# Fitting a helical minibinder to a B12-binding protein

The surface we want to cover is mostly helical. It offers a histidine, a phenylalanine and a valine close together, with charged side chains beside them, a neighbouring loop, and a separate patch bearing tryptophan, glutamine and alanine. It belongs to a B12-binding domain-containing protein from Actinomycetota, and our sequence may be just one domain of it.

Here is the target: MPAENADSRAETLLLELDRLIRERDRVGAIAAAHAAVTSGSLTIPQLYALVLVPLMRLTGARWQAGDEEVWEEHFTTAVVRTIVESLYAEVAARTAAPLGKTIVLAAPAEEYHDLGLRMIADRFELAGYTVHFLGAALPQDELVSAARELTADAVVLSASTHFHRVRLREYVDALHAALPDCDVWVGGPAFSHGHSGWSEAEVPDIAVLLGDLEAGA

And here is the starting binder, 92 residues long: SSSDEEEERKFREARKKMEELKKEIDELKKKVEKAKDAEEAYELIKEGDEIFFELKFLLNQVPDADKDEVEELMREMMEIFDELEEKIEEKR

Structure prediction before any mutation:
Amino acid sequence: MPAENADSRAETLLLELDRLIRERDRVGAIAAAHAAVTSGSLTIPQLYALVLVPLMRLTGARWQAGDEEVWEEHFTTAVVRTIVESLYAEVAARTAAPLGKTIVLAAPAEEYHDLGLRMIADRFELAGYTVHFLGAALPQDELVSAARELTADAVVLSASTHFHRVRLREYVDALHAALPDCDVWVGGPAFSHGHSGWSEAEVPDIAVLLGDLEAGA
Amino acid sequence: SSSDEEEERKFREARKKMEELKKEIDELKKKVEKAKDAEEAYELIKEGDEIFFELKFLLNQVPDADKDEVEELMREMMEIFDELEEKIEEKR
Repeated sequence: MPAENADSRAETLLLELDRLIRERDRVGAIAAAHAAVTSGSLTIPQLYALVLVPLMRLTGARWQAGDEEVWEEHFTTAVVRTIVESLYAEVAARTAAPLGKTIVLAAPAEEYHDLGLRMIADRFELAGYTVHFLGAALPQDELVSAARELTADAVVLSASTHFHRVRLREYVDALHAALPDCDVWVGGPAFSHGHSGWSEAEVPDIAVLLGDLEAGA
Repeated sequence: SSSDEEEERKFREARKKMEELKKEIDELKKKVEKAKDAEEAYELIKEGDEIFFELKFLLNQVPDADKDEVEELMREMMEIFDELEEKIEEKR
């Protein structure tokens, strides 16, 4: 029987990855994350949301506190990016039956943080969406053009600062004008302290929307 | 002990920084009240983002007993961001 629930297994792996990264054992960290997925200890959504995102938050907090330098935070982020990118075959193999829905994901102009959004893209793909991850710093007119060309049923946008959060309102308005039946969902660190001025429908809880973090999922 | 004295020094520095940030927030509120167009409001949001980042850092530096005070300042900043967002929407 599993000796522990998914939260306990995730905490154990988080501590192990943190230790390996602090020892600069990049290869060991990547191998441990992959082993958790291939053994069935964690699903890919559980690895992303319960281990990798918290790991990045932990290194960011240490950097803010002066306990890590910028390059050390970059080291962790690079390891996490390698883990996420190297899982593409496992994502493809574990994708649910197609939903017949297309989703486009991008960060707005001058927003360069896209690793969290990349992990969200994989979670949508696993759930059976056709996914187009367009990455960081996409100008508004380019996103509208892409969403039309790709016939998006939903667009997901992220912002890390309130400056970018405010600009997202312009993106949402442009997308609704161009694609009135397309859902537009926003999120990211700029929404973590409240989303006044944004409806609950515009700022979905991805875990609730996808149901993908439940034990045994 | 010397670790107790170091901790007390860190707390004094954190409270001094908190008082500095309170003043910056008060000055930002005055600028927000006077802001006349969306371009001014966008620049004030950037200033607010800098203050908000410093509050998040400060939250990690204060003793547990003081965390509520820093969180209240963060809520105050969220109200300022809401006001600025409304000004930008009004000017469209």

Every structure and effect I describe is a model's prediction, and none has been tested in the laboratory.

The binder meets the target with its second and third helices. Helix 2 lies across the target's H162, F163 and V166 and reaches Q64 and A65. Helix 3 faces the target's H162, V166, H193 and S196. Changes always refer to binder residues, and we compare each mutant with the incumbent, the best design so far.

## E13A and I25V

We begin in helix 1, trimming a glutamate and an isoleucine that have no lasting contact with the target. Predicted binding is essentially unchanged. The replacements make no steady contact either, which probably explains the indifference. We keep the starting design.

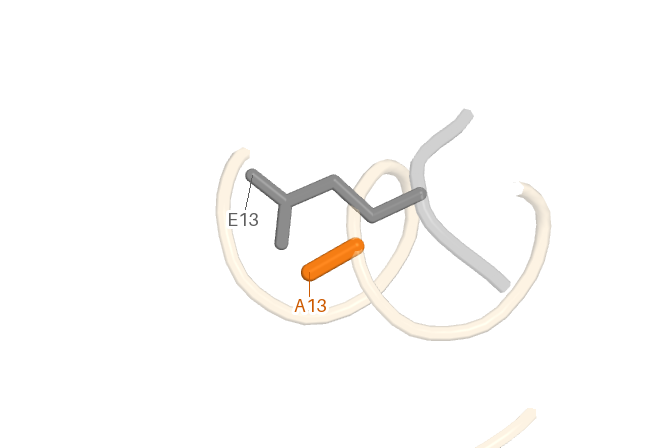
E13A, with no target residue near enough to draw; in these close-ups the old side chain is gray, the new one orange and the target blue. Here and below, any dashes link polar atoms that lie close in one sampled model; a bond that most other predictions lack is treated as absent in the text.

## Q61R and F81L

Q61, in helix 2, grazes the target's A65, while F81, in helix 3, rests against its H162. Substituting arginine and leucine is expected to reduce affinity. R61 only skims the target, and L81 still meets H162. Binder F57 loses the target's A65, although binder D82 gains a salt bridge to R165 and binder E85 gains hydrogen bonds to H162 and W198. These contacts do not explain the decline, and neither change is kept.

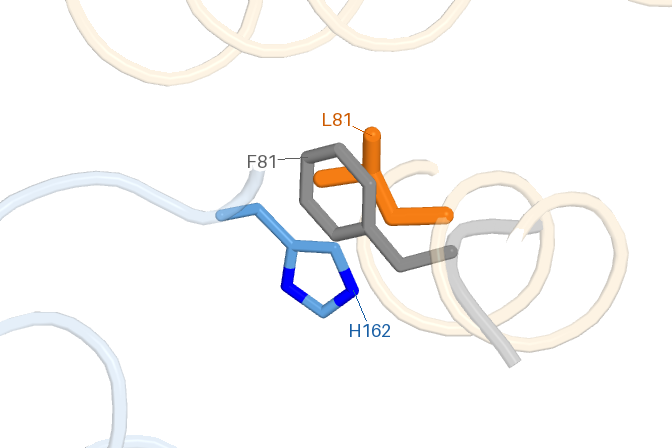
F81L beside the target's H162.

## S2Y and Q61R

Now Q61R, at the fringe near the target's A65, comes with a tyrosine in place of S2, which has no steady target contact. Predicted affinity holds level. Y2 finds no partner, and R61 settles against A65 to no evident advantage. The incumbent stays.

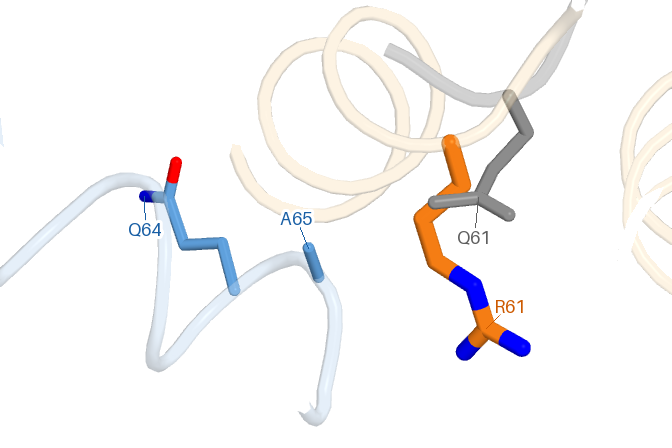
Q61R with the target's Q64 and A65.

## I45V, Q61R and E76Q

I45, in helix 2, nestles against the target's H162, F163 and V166. It is shortened to valine, alongside Q61R at the fringe and a change at E76, off the interface in helix 3. Modelled binding is about the same. V45 keeps the same partners, so a smaller branched hydrophobe seems sufficient. R61 makes only glancing contact, and Q76 nothing steady. We carry none forward.

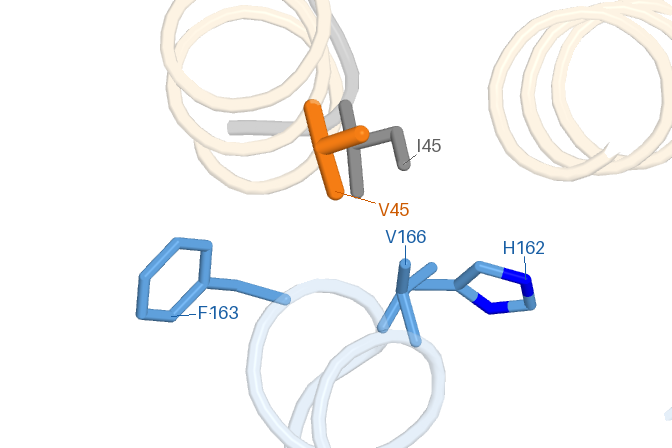
I45V among the target's H162, F163 and V166.

## Q61R and E83I

Here Q61, brushing the target's A65, again becomes arginine, while E83, a helix 3 residue without a steady partner, becomes isoleucine. No change in affinity is expected. R61 merely brushes A65 too, and I83 stays off the interface, so the starting design remains. Q61R has now appeared in three neutral mutants, which casts suspicion on F81L, or the pairing, for the earlier decline.

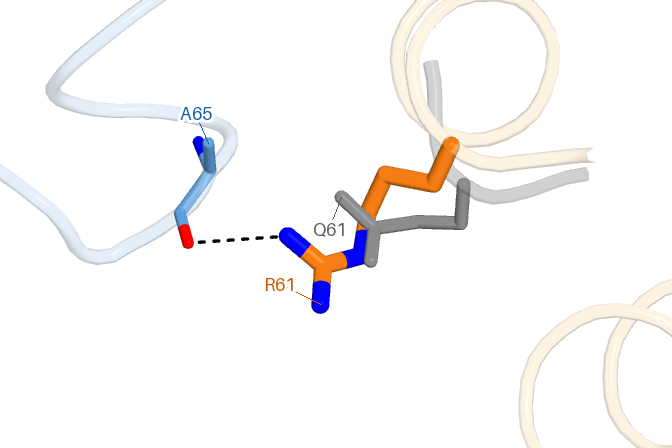
Q61R near the target's A65.

## I45R and F57H

This mutant puts arginine at I45, against the target's H162, F163 and V166, and histidine at F57, which lies on its Q64 and A65. Predicted binding is far weaker. No reliable bound arrangement emerges, so we have no new contacts to read. A long, charged side chain plausibly fits badly where a compact hydrophobe sat, but histidine also makes position 57 more polar, and we cannot divide the blame. Both are dropped.

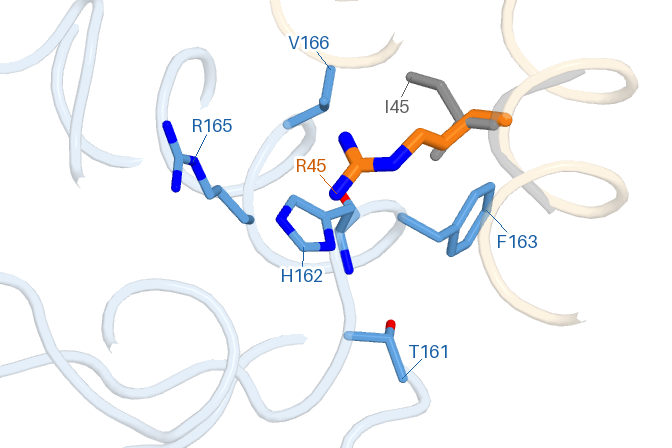
I45R laid onto the earlier design's pose, with the target's T161, H162, F163, R165 and V166.

## F11Y, Y42L and F52L

F11 lies off the interface in helix 1. In helix 2, Y42 covers the target's F163 and V166 and hydrogen-bonds to E170, while F52 leans on H193. The changes leave predicted affinity about where it was. Y11 stays clear, L42 keeps the hydrophobic contacts without the hydrogen bond, and L52 just grazes H162. Apparently neither ring in helix 2 is essential. The incumbent stands.

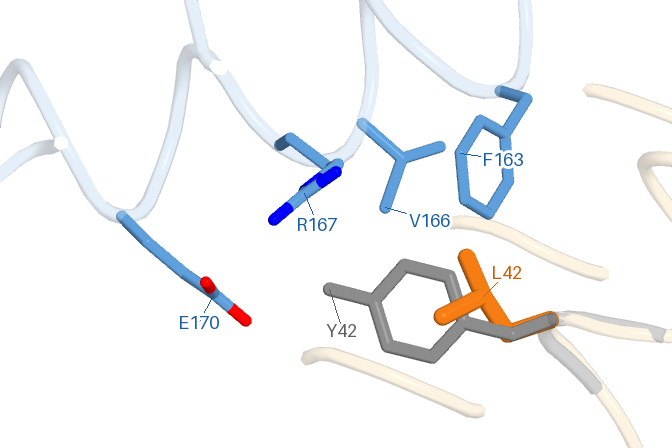
Y42L with the target's F163, V166, R167 and E170.

## I45V and M78Y

Again we shorten I45, over the target's H162, F163 and V166, and this time M78, which meets its H193 from helix 3, becomes tyrosine. The pair is expected to enhance affinity. V45 holds H162 and F163, and Y78 lies against H193. Further along, binder N60 hydrogen-bonds to the target's Q64, binder F57 trades A65 for W63, and binder F52 leaves H193.

A tyrosine ring offers a histidine a broad, flat face. Since I45V was earlier part of a neutral mutant, I suspect the tyrosine, though it is never tested alone. Both changes enter the new incumbent.

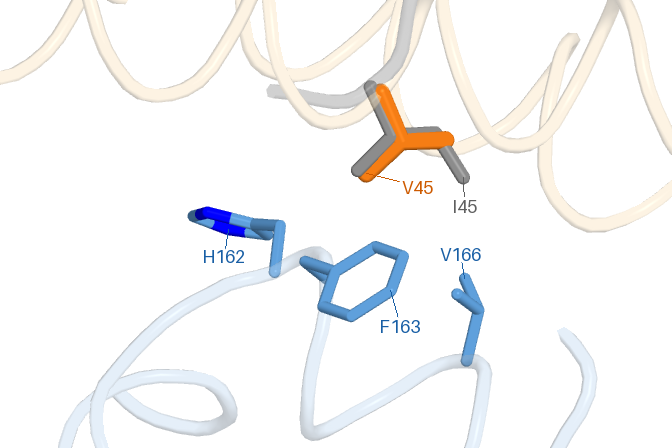
I45V against the target's H162, F163 and V166.

## F52L, N60A and F81L

In this incumbent, F52 has no steady partner, N60 touches the target's Q64 and A65 and hydrogen-bonds to Q64, and F81 sits on H162. With all three made smaller, predicted binding is stronger. L52 skims H162, A60 stays against Q64 and A65 without the hydrogen bond, and L81 retains H162. Binder D82 forms a salt bridge with the target's R165, and binder E85 also closes against that arginine.

The same bridge appeared with F81L in a mutant predicted to bind more weakly, so it cannot be the whole explanation. The surrounding changes seem to matter, and we keep all three.

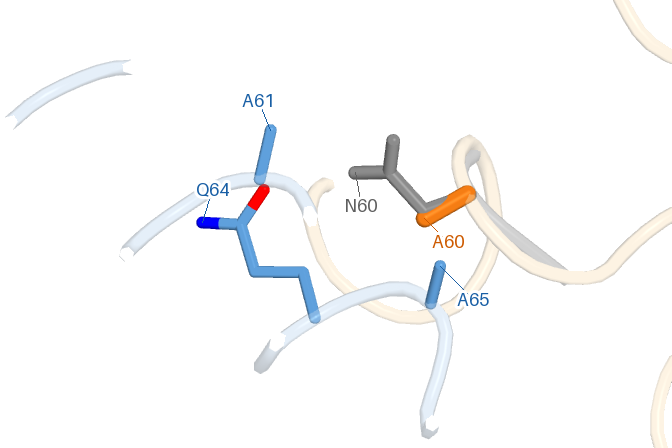
N60A beside the target's A61, Q64 and A65.

## D49N and F57K

D49, in helix 2, sits against the target's T161 and H162 and hydrogen-bonds to the backbone of H162 and F163. F57 lies on W63 and Q64. Changing them to asparagine and lysine is expected to reduce affinity sharply. N49 loses the backbone bonds and touches only F163, while K57 keeps Q64 but loses W63. A carboxylate accepts hydrogen bonds from backbone NH groups better than an amide does, and lysine has no ring to offer tryptophan. Either loss could matter, and the mutant is discarded.

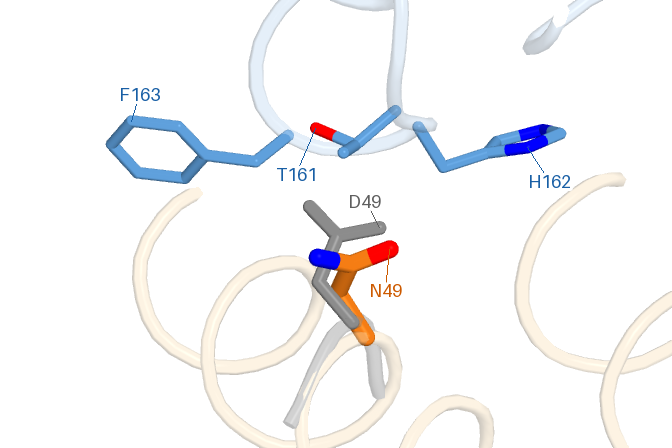
D49N with the target's T161, H162 and F163.

## K46M, A60I and E85D

K46 rests on the target's F163, and A60 on Q64 and A65. E85, in helix 3, lies along R165 and V166, with a salt bridge to R165 and a hydrogen bond to W198. Modelled binding is much weaker for this mutant, and its position on the target is uncertain. Aspartate may be too short to reach those partners, isoleucine may crowd its site, or the lysine may be missed. We cannot tell which, and keep none.

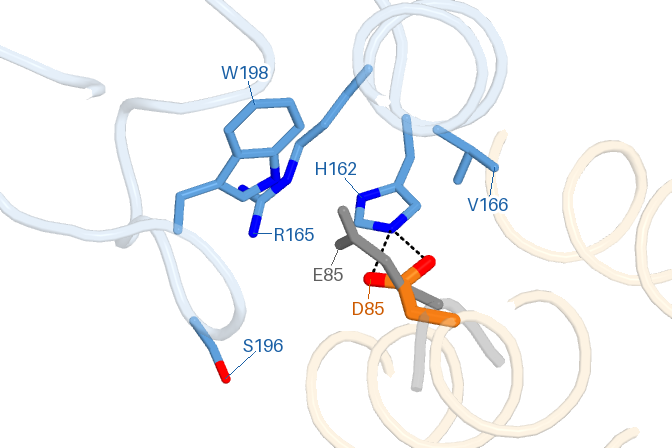
E85D with the target's H162, R165, V166, S196 and W198.

## F53V and L81F

F53, in helix 2, touches the target's W63 and becomes valine, while L81, on H162, returns to phenylalanine. Affinity is expected to stay much the same. V53 loses the target, F81 still meets H162, and the salt bridge from binder D82 to the target's R165 disappears. So that bridge seems to accompany leucine at 81 without being essential. The incumbent stays.

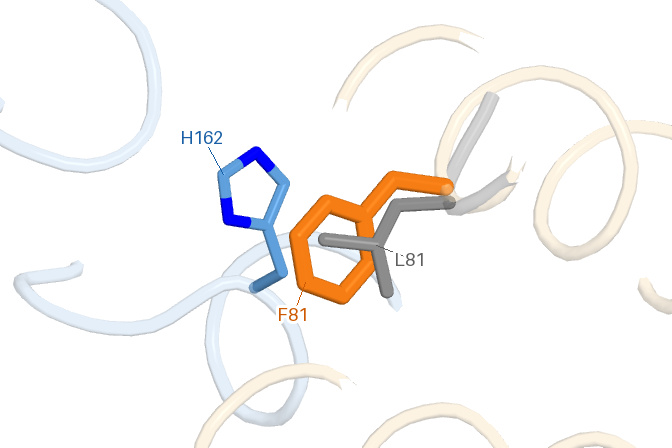
L81F beside the target's H162.

## L52F, F57K and Y78T

L52 grazes the target's H162, F57 covers W63 and Q64, and Y78 spans H162 and H193. One ring is restored and two are removed. Predicted binding falls steeply. F52 regains H193, but T78 hardly reaches it, and K57 again loses W63. The restored ring apparently cannot make up for the other two, so we set this mutant aside.

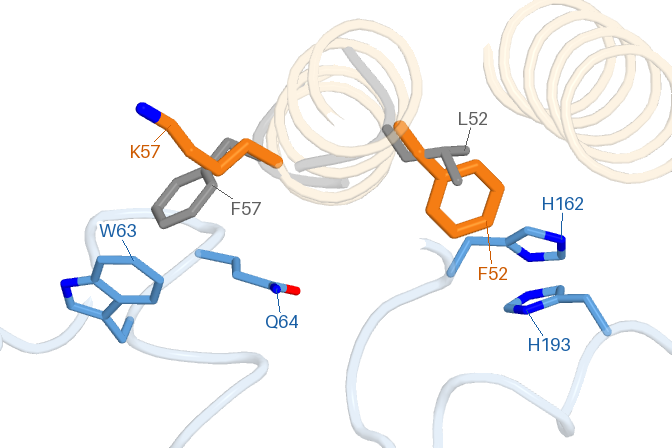
F57K and L52F with the target's W63, Q64, H162 and H193.

## Y42M and E89N

Y42 lies on the target's F163 and V166 and hydrogen-bonds to E170. E89, late in helix 3, forms a salt bridge with its R169. Methionine and asparagine here are expected to enhance affinity. M42 keeps F163 and V166 and adds R167, while N89 only brushes R169. Binder R92 exchanges a salt bridge to the target's D173 for one to E170 and hydrogen-bonds to the backbone of V166. Flexible methionine may fit the surface better while freeing E170 for the arginine, though the changes are not separated. This is the new incumbent.

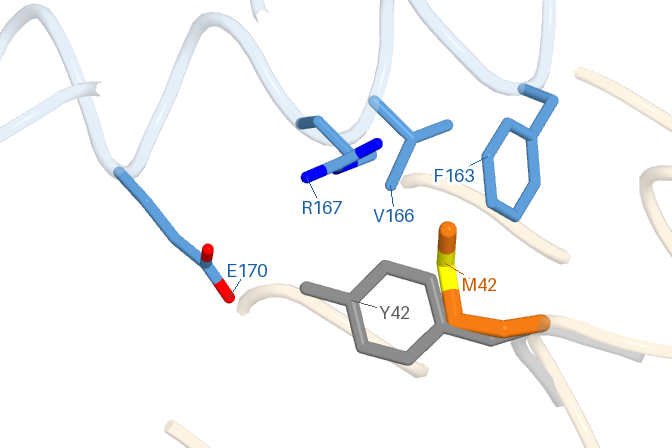
Y42M with the target's F163, V166, R167 and E170.

## F57M, E85Y and I88V

F57 covers the target's W63 and Q64, E85 bonds to R165 and W198, and I88, in helix 3, touches V166. After these changes, predicted binding is far weaker. M57 and V88 keep their partners. Y85 hydrogen-bonds to H162 but gives up the R165 salt bridge and the W198 bond, and binder D82 loses its bridge too. Leaving R165 without those acidic partners is a plausible cause, although the other changes may contribute. None is kept.

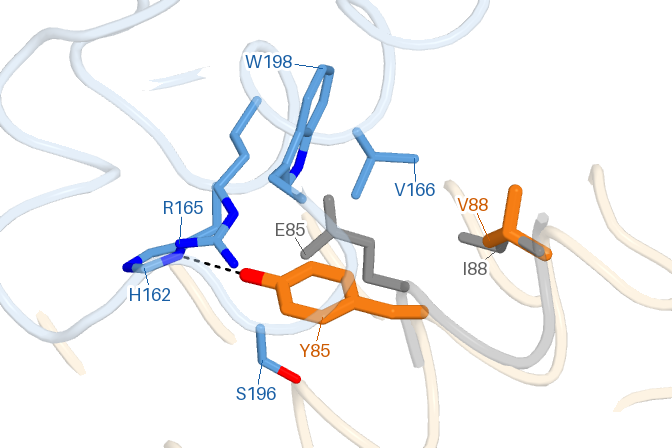
E85Y and I88V with the target's H162, R165, V166, S196 and W198.

## What this target wants

The best design carries Y42M, I45V, F52L, N60A, M78Y, F81L and E89N, and is predicted to bind far more strongly than the start, with a confidently modelled interface.

Its sequence is: SSSDEEEERKFREARKKMEELKKEIDELKKKVEKAKDAEEAMELVKEGDEILFELKFLLAQVPDADKDEVEELMREMYEILDELEEKINEKR

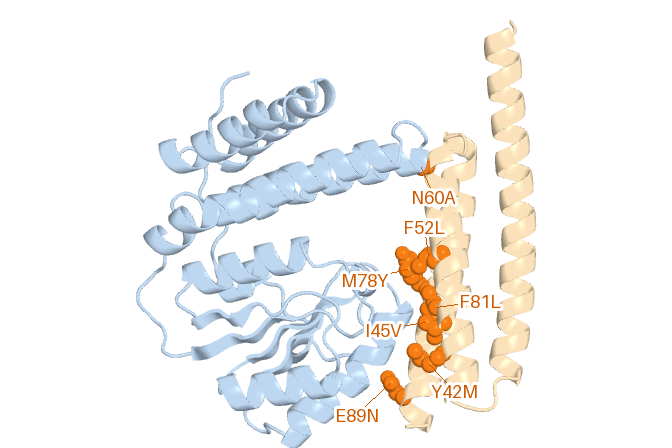
The final complex, with the target pale blue, the binder pale orange and side chains that differ from the start as orange spheres.

The predictions favor hydrophobic cover over the target's H162, F163 and V166: methionine at binder position 42, compact valine or isoleucine at 45, and leucine or phenylalanine at 81, depending on context. They favor aspartate at 49 for the backbone of H162 and F163, glutamate at 85 for R165 and W198, and a terminal arginine near E170.

Rings are favored at binder position 78, against the target's histidines, and at 57, against its W63 and Q64. Every mutant replacing F57 has much weaker predicted binding, though each carries other changes too. With that same caveat, the predictions argue against charge at 45, an amide at 49, a small residue at 78, replacing E85, and possibly bulk at 60. The changes tried in helix 1 and at position 61 offer no predicted gain.